Scientist: The target is a DUF2442 domain-containing protein from Paenibacillus: MNELRAVAIGPDRTEIVVGFGTNEELAAWYRSEVEVSEEEWADYTVSDFPLDKKLEWEDAGEMTLRELVADCSDFPIIAGWED

The starting binder is this nanobody, with both chains numbered sequentially: QVQLQESGGGLVQAGGSLRLSCAASGGNSRLQTLAWFRQAPGKAREFAAGISLKLKTTDYEDSVKGRFTISRDNAKNTMYLQMNSLKPEDTAVYYCAADPTVLIKGIDDEKNYRYWGKGTQVTVSS

Here is the predicted structure of the unmutated complex.
């Protein structure tokens, strides 16, 4: 499927990867970008993030993540923190 | 792993100018948010200037606003800090920092940056 999607990654779901592919593919890309030991990775989760839900973003106001990254062309990317 | 290398530091008289460079090499990361932090002797490291490439925004610490300009040369994968009207209180080690995250939360927070240079000394004499 060639559809943009987002996944929250980390022990506290604090980083959001936006890109194409499965959760496994996006997680693999994340691990190549950020050095995470096998020990640390054992505590990580990967779960869907709602790319199209209106949320409050500190520097952008109420927007979807899709709108916020609309000008990006080089996916995958890591978006900001999710609390 | 991405490697960051600063250059352009040195000794300059008050009122003078310097241009710092930060070259990025290695790794697979496409760096999206870049910043300069500085640490004066005996003080905590503080934000000076930052740029978000995808959001096309810049931000500056109040004491440098209007005097410092952050910029990026995409062709050379290099970030710059043009420092004009330098004052003795600008004396510090300047660090470049970068992160693959499009920083939509806190460009001025050093905890948001994964990659750091070793720093370059800027000394402004009166």
């Amino acid at each position: 499927m060639n559809e943009l999607r987002a996944v929250a990654i980390g022990p506290d779901r604090t980083e959001i990867v936006v890109g194409f592919g499965t959760n496994e593919e996006l997680a693999a890309w994340y691990r190549s970008e950020v050095e995470v030991s096998e020990e640390e990775w054992a505590d990580y989760t990967v779960s869907d993030f709602p790319l199209d839900k209106k949320l409050e973003w500190e520097d952008a106001g109420e927007m979807t993540l899709r709108e916020l990254v609309a000008d990006c062309s080089d996916f995958p990317i890591i978006a900001g923190w999710e609390d | 792993q991405v490697q960051l290398q600063e250059s352009g530091g040195g000794l300059v008289q008050a009122g003078g100018s310097l241009r710092l460079s930060c070259a990025a090499s290695g790794g697979n990361s496409r760096l999206q948010t870049l910043a300069w932090f500085r640490q004066a002797p005996g003080k905590a490291r503080e934000f000076a200037a930052g740029i978000s490439l995808k959001l096309k925004t810049t931000d500056y610490e109040d004491s440098v606003k209007g005097r410092f300009t952050i910029s990026r040369d995409n062709a050379k994968n290099t970030m710059y800090l043009q420092m004009n009207s330098l004052k003795p209180e600008d004396t510090a080690v300047y660090y470049c920092a970068a992160d693959p995250t499009v920083l939509i939360k806190g460009i001025d927070d050093e905890k948001n940056y994964r990659y750091w240079g070793k720093g370059t000394q800027v000394t402004v004499s009166s």

Colleague: All structures and outcomes here are computed, and would need experiments to confirm them.

Scientist: How would L55I+N112F+Y115L change the binder's engagement with the target?

Colleague: It weakens predicted engagement, so the starting design remains the incumbent. Binder Y115 in CDR3 hydrogen-bonds to the backbone of target E33, which a leucine side chain cannot do. Binder L55 only grazes target L68, and N112 has no steady partner. The variant cannot be placed reliably, and no single swap can be blamed.

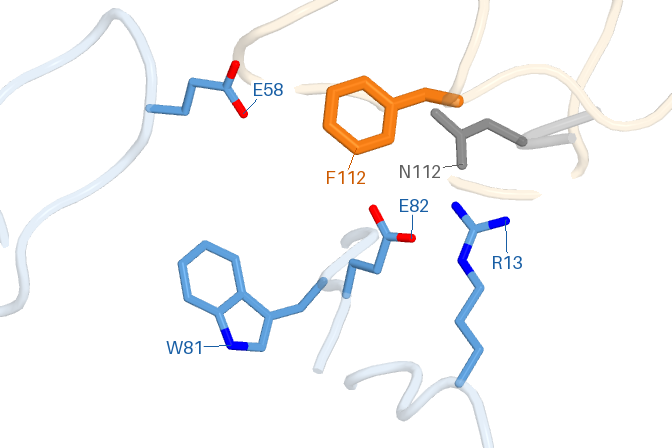
N112F near target R13, E58, W81 and E82, with the old side chain gray, the new one orange and target residues blue. These views use one predicted model apiece and draw its polar contacts as dashes; a bond that most other predictions lack is treated as absent in the text.

Scientist: What's your best estimate of whether S29K strengthens, weakens or preserves binding?

Colleague: Weakens, by this estimate. Binder S29 in CDR1 hydrogen-bonds to target E33 through both backbone and side chain. Lysine might seem a natural partner for glutamate, but it may be too long for this spot. That is an inference, since the variant's pose is uncertain.

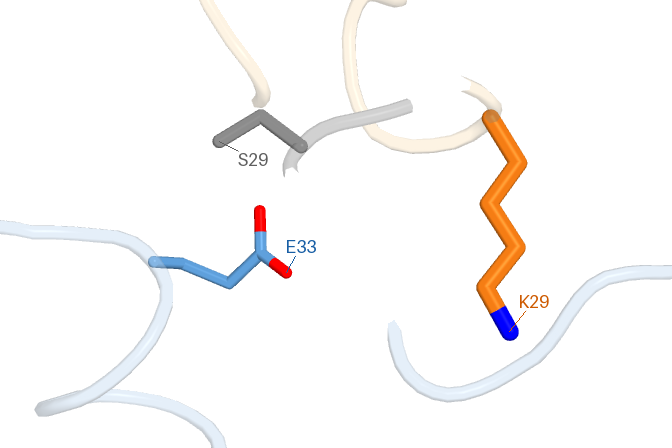
S29K beside target E33, with the variant laid onto the earlier design's pose.

Scientist: What's the binding outcome of S52R+I104M?

Colleague: A predicted improvement, making this the incumbent. In CDR2, S52 has no steady contact, while R52 forms a salt bridge with target D59. In CDR3, I104 rests against target W57 and L68, whereas the flexible M104 lies against W81.

Binder T101 also shifts from target I78 and A79 to W81, binder L103 pairs backbones with target A79, and binder N112 hydrogen-bonds to target R13. Either swap could be responsible for the gain.

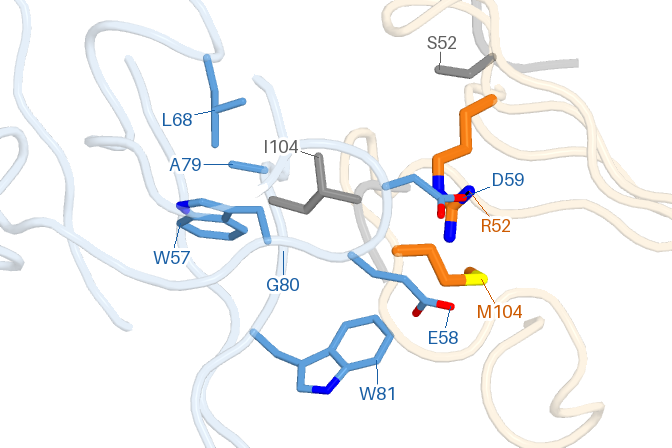
I104M and S52R with target W57, D59, L68, A79 and W81.

Scientist: Sort R30N+K105W+R114M into a bin: stronger binder, weaker binder or no change.

Colleague: A far weaker binder, as modelled. The incumbent's R30 and R114 form salt bridges with target D74 and E15, respectively, and its K105 lies against target W81 and hydrogen-bonds to that backbone. No dependable pose emerges for the variant. Stripping these positive charges together is plausibly costly against such an acidic target.

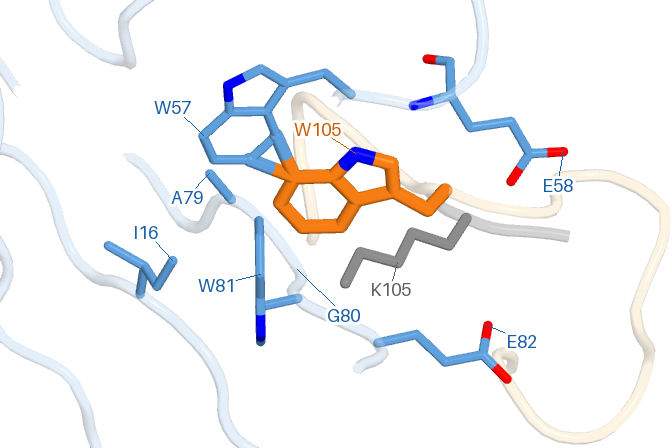
K105W amid target W57, E58, W81 and E82.

Scientist: Tell me whether T57R+M104K+G106H gains or loses affinity.

Colleague: It is predicted to lose affinity. Binder T57 has no regular partner, M104 contacts target W81, and the G106 backbone hydrogen-bonds to target E58. Lysine may be a poor substitute for methionine's nonpolar packing, but with combined swaps and no trustworthy pose, the cause stays open.

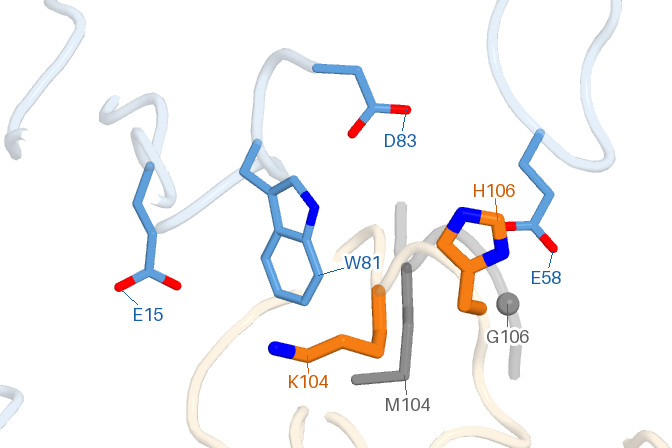
M104K and G106H with target E15, E58, W81 and D83.

Scientist: How would D59P+G106N change engagement?

Colleague: It leaves computed engagement about the same, so the incumbent stays. The binder's D59 sits near the target's own D59, and proline removes that like-charge pairing without evident benefit. Binder N106 keeps the backbone bond to target E58, and binder T101 adds contact with target G80.

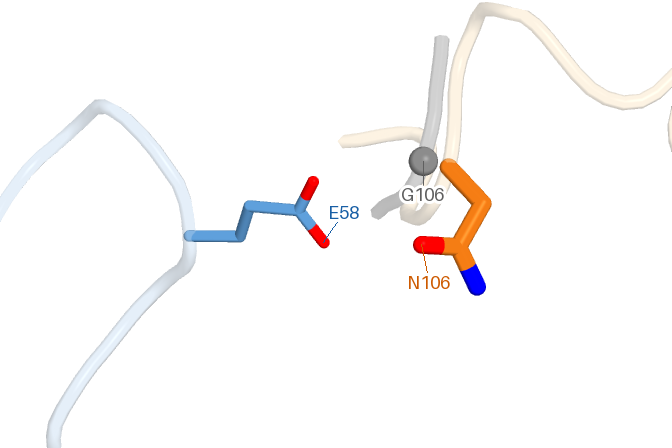
G106N beside target E58.

Scientist: Would you estimate that S29N+L103W strengthens, weakens or preserves binding?

Colleague: Roughly preserves it, by this estimate, and neither swap is kept. Binder W103 retains leucine's contacts with target W57 and L68, adds packing and a hydrogen bond at E58, and moves its backbone pairing from A79 to G80. However, binder N29 loses serine's bond to target E33. Binder M104's packing and K105's hydrogen bond with target W81 also go, as does N112's bond to target R13. Gains and losses may cancel.

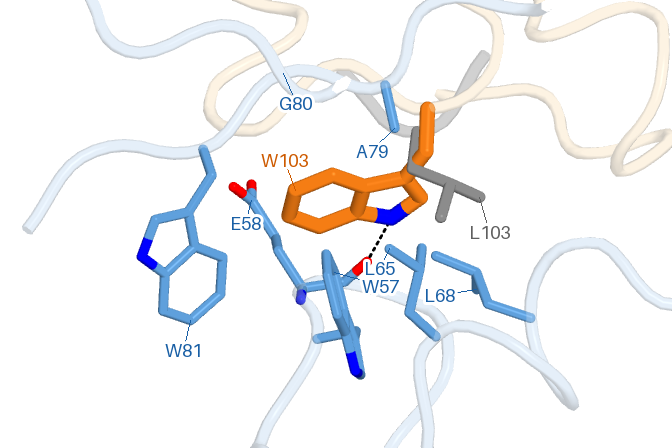
L103W among target W57, E58, L68, A79 and G80.

Scientist: What's the outcome of K105D+G106A?

Colleague: No meaningful shift in predicted binding, so the incumbent holds. Binder D105 still leans on target W81 but loses lysine's hydrogen bond there, and now touches the like-charged E58. Binder A106 keeps the backbone bond to target E58, and T101 picks up target G80. Apparently this design can manage without a positive charge at 105.

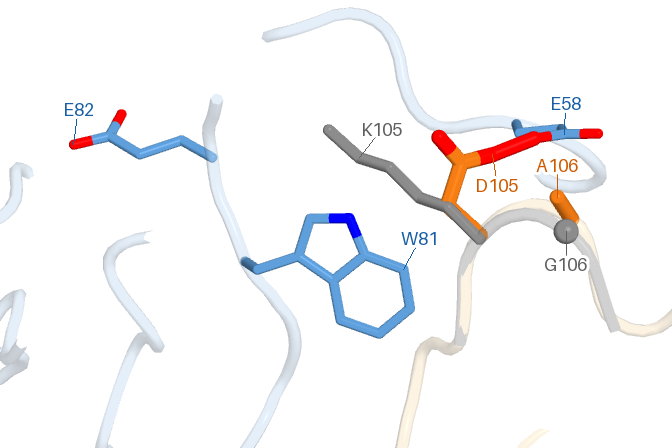
K105D and G106A with target E58, W81 and E82.

Scientist: Which bin does G106K belong in: stronger, weaker or no change?

Colleague: Essentially no change is predicted, and the swap is dropped. Binder K106 makes the same backbone bond to target E58 as glycine. That bond needs no particular side chain, which may explain why asparagine and alanine also fit. No salt bridge appears.

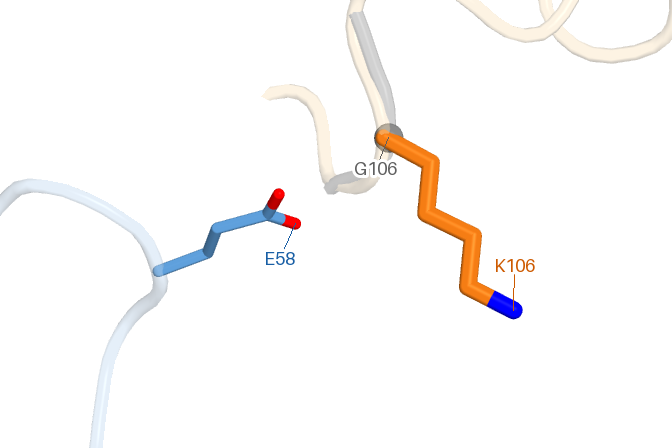
G106K beside target E58.

Scientist: Does the N28D variant gain or lose affinity?

Colleague: It loses affinity in the prediction. Binder N28 in CDR1 only brushes target S32 and E33, and the variant has no reliable placement, so contacts explain little. Aspartate is nearly the same size as asparagine, which suggests repulsion from target E33 as a cause.

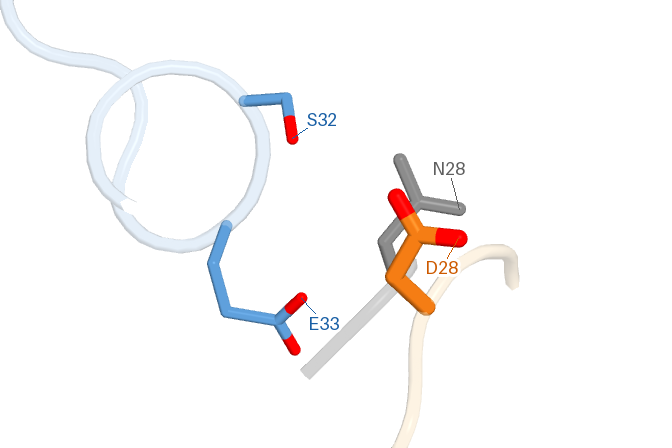
N28D near target S32 and E33.

Scientist: How would L55V+N112L affect engagement?

Colleague: It weakens modelled engagement. Binder position 55 has no steady contact either way. Binder N112 hydrogen-bonds to target R13 and rests on W81, while leucine touches both but forms no such bond. Losing that polar link is a plausible cause, though the swap is not isolated.

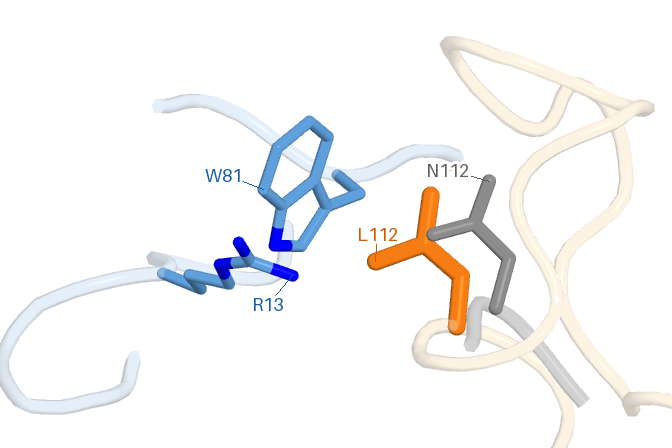
N112L with target R13 and W81.

Scientist: Could you estimate whether T101V strengthens, weakens or preserves binding?

Colleague: Strengthens, by this estimate, and it becomes the incumbent. Valine replaces threonine's hydroxyl with a methyl, keeping this CDR3 position against target W81 while adding I78. A fully nonpolar side chain probably suits those hydrophobic strand residues better. Binder D99 also gains a salt bridge with target R13, and binder N112 now bonds to R13 through its backbone instead.

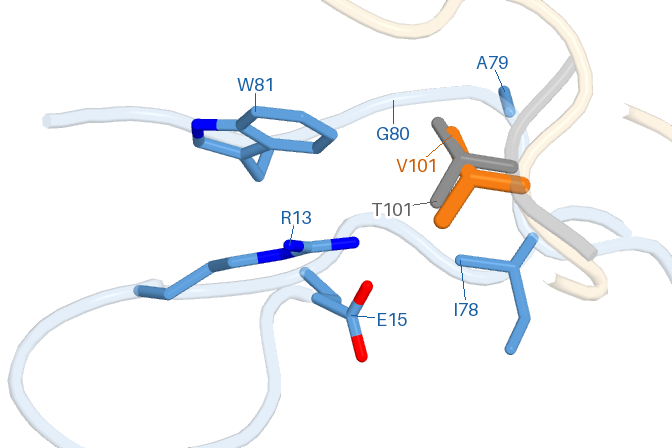
T101V with target R13, I78, G80 and W81.

Scientist: What's the binding outcome of G27N+S29A+R114A?

Colleague: A large predicted reduction. Binder G27 scarcely reaches target E35, but S29 hydrogen-bonds to the backbone of target E33, and R114 forms a salt bridge with target E15. Alanine side chains can do neither, and the variant's position is unresolved. Both designs that remove R114 fare much worse, hinting that it matters, although both carry other swaps.

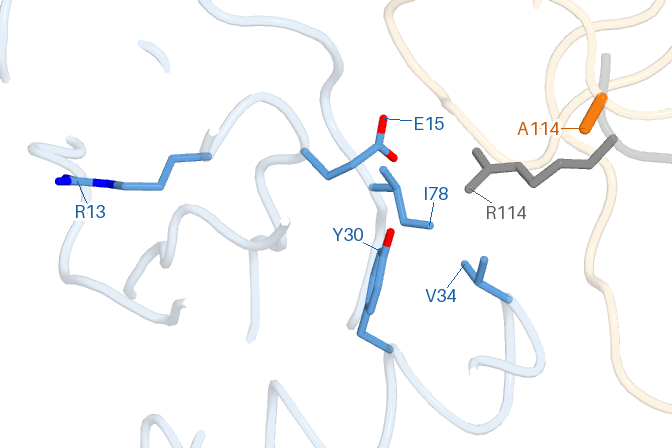
R114A near target R13, E15, Y30, V34 and I78.

Scientist: Sort P100Q for me: stronger binder, weaker binder or no change.

Colleague: Stronger binder, as computed, and the new incumbent. In CDR3, P100 sits against target I78. Glutamine instead lies along target E33 and hydrogen-bonds to its backbone. Its amide offers a donor that proline lacks, which probably helps fasten the loop to this target helix.

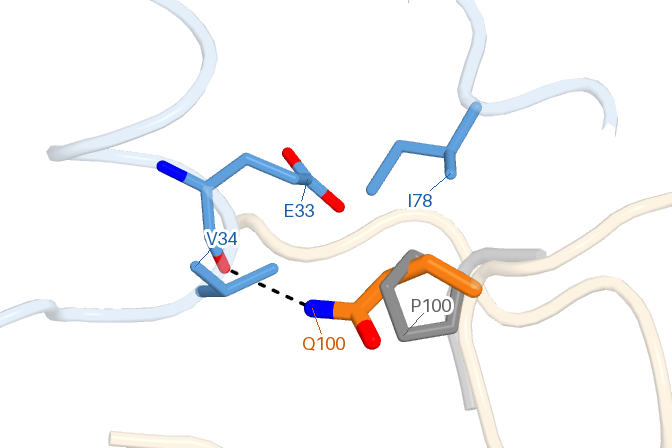
P100Q with target E33, V34 and I78.

Scientist: Tell me whether V101A+K105M+G106D gains or loses affinity.

Colleague: It loses a great deal of predicted affinity. Binder V101 nestles against target G80 and W81, whereas alanine only skims I78. Binder K105 has packing and a hydrogen bond with target W81, plus a salt bridge to D83, while methionine just contacts E58. Binder D106 loses the backbone bond to target E58 and sets a negative charge beside it. Each swap could contribute.

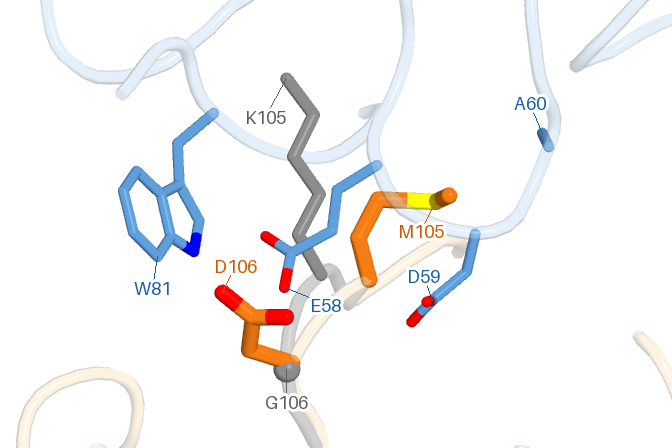
K105M and G106D near target E58, D59 and W81, with the old binder laid onto the new pose.

Scientist: How would S29G+Y115D change engagement?

Colleague: It is expected to weaken engagement. Binder G29 loses serine's bond to the backbone of target E33. Binder Y115 lightly touches target E33 and V34, and aspartate has no steady contact. Elsewhere, binder Q1 loses packing with target E35, and binder R30 and G106 lose backbone bonds to target E33 and E58, respectively. Although binder K105 gains contact with E58, the loosening seems to spread beyond the swaps.

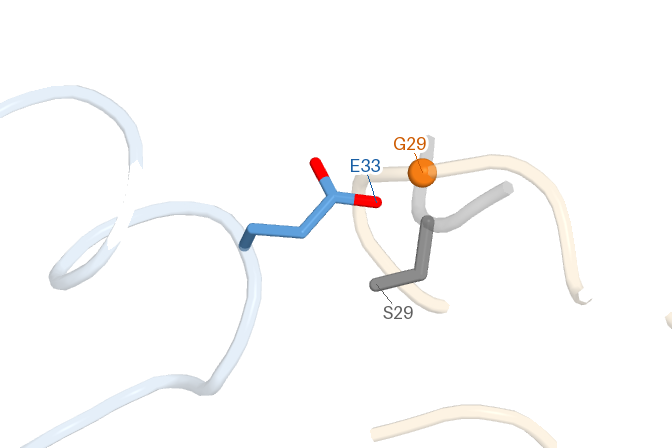
S29G beside target E33.

Scientist: What's your estimate for R30H+R52G+L103W: does it strengthen, weaken or preserve binding?

Colleague: Strengthens, by this estimate, and it takes over as incumbent. Binder H30 gives up arginine's contacts with target D74 and P76, keeps the backbone bond to E33, and adds a side-chain bond and packing there. Binder G52 forfeits the salt bridge to target D59. Binder W103 trades target W57 for packing against V69 and A79, retaining L68 and the backbone pairing with A79.

Binder V101 and V102 lose packing with target G80 and A79, respectively, and G106 loses its bond to target E58. The new ring contacts may outweigh these losses, but no swap earns sole credit, and L103W brings no net gain in the earlier design with S29N.

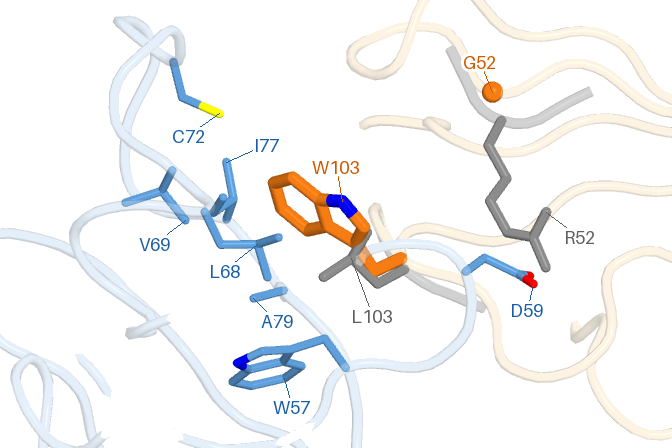
L103W and R52G with target W57, D59, L68, V69 and A79.

Scientist: Which design is best overall?

Colleague: This incumbent, which carries R30H+S52G+P100Q+T101V+L103W+I104M relative to the start. It is predicted to bind far better than the starting design, with a confidently modelled interface: QVQLQESGGGLVQAGGSLRLSCAASGGNSHLQTLAWFRQAPGKAREFAAGIGLKLKTTDYEDSVKGRFTISRDNAKNTMYLQMNSLKPEDTAVYYCAADQVVWMKGIDDEKNYRYWGKGTQVTVSS

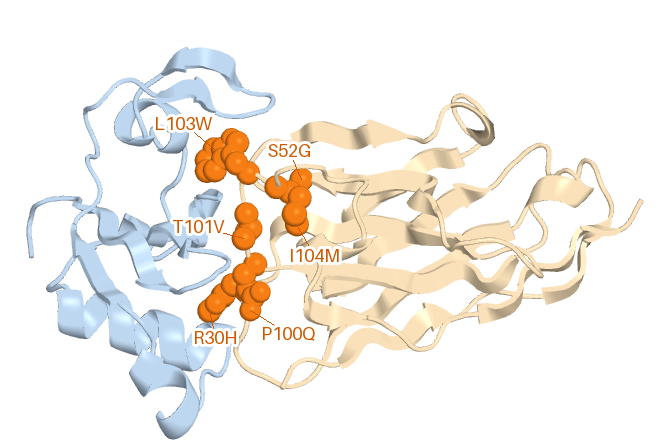
The whole final complex, with the target pale blue, the binder pale orange and side chains that differ from the start as orange spheres.

Scientist: So what does this target want from a binder?

Colleague: The predictions favor a CDR3 that pairs its backbone at 102 and 103 with the target strand at I78 and A79, and covers the surrounding hydrophobic surface. That means valine at binder 101 against target I78 and W81, valine at 102 against target I77, a large nonpolar residue at 103 by target L68, and plausibly methionine at 104 against target W81.

Around that core, they favor hydrogen bonds to target E33, supplied by binder S29, H30 and Q100. The best design also holds target R13 with binder D99 and N112, target E15 with binder R114, and target D83 with binder K105. Binder 106 tolerates several side chains, and the salt bridges from 30 and 52 are dispensable in the final combination.

The predictions argue against aspartate at binder 28 and lysine at 29. With less certainty about the individual swaps, they also disfavor combinations that remove R114, replace Y115, make 112 nonpolar, or shrink 101 while putting an acid at 106. Although the target is acidic, added positive charge alone brings no predicted gain at 29 or 106, so fitting each side chain to its local partner looks more useful.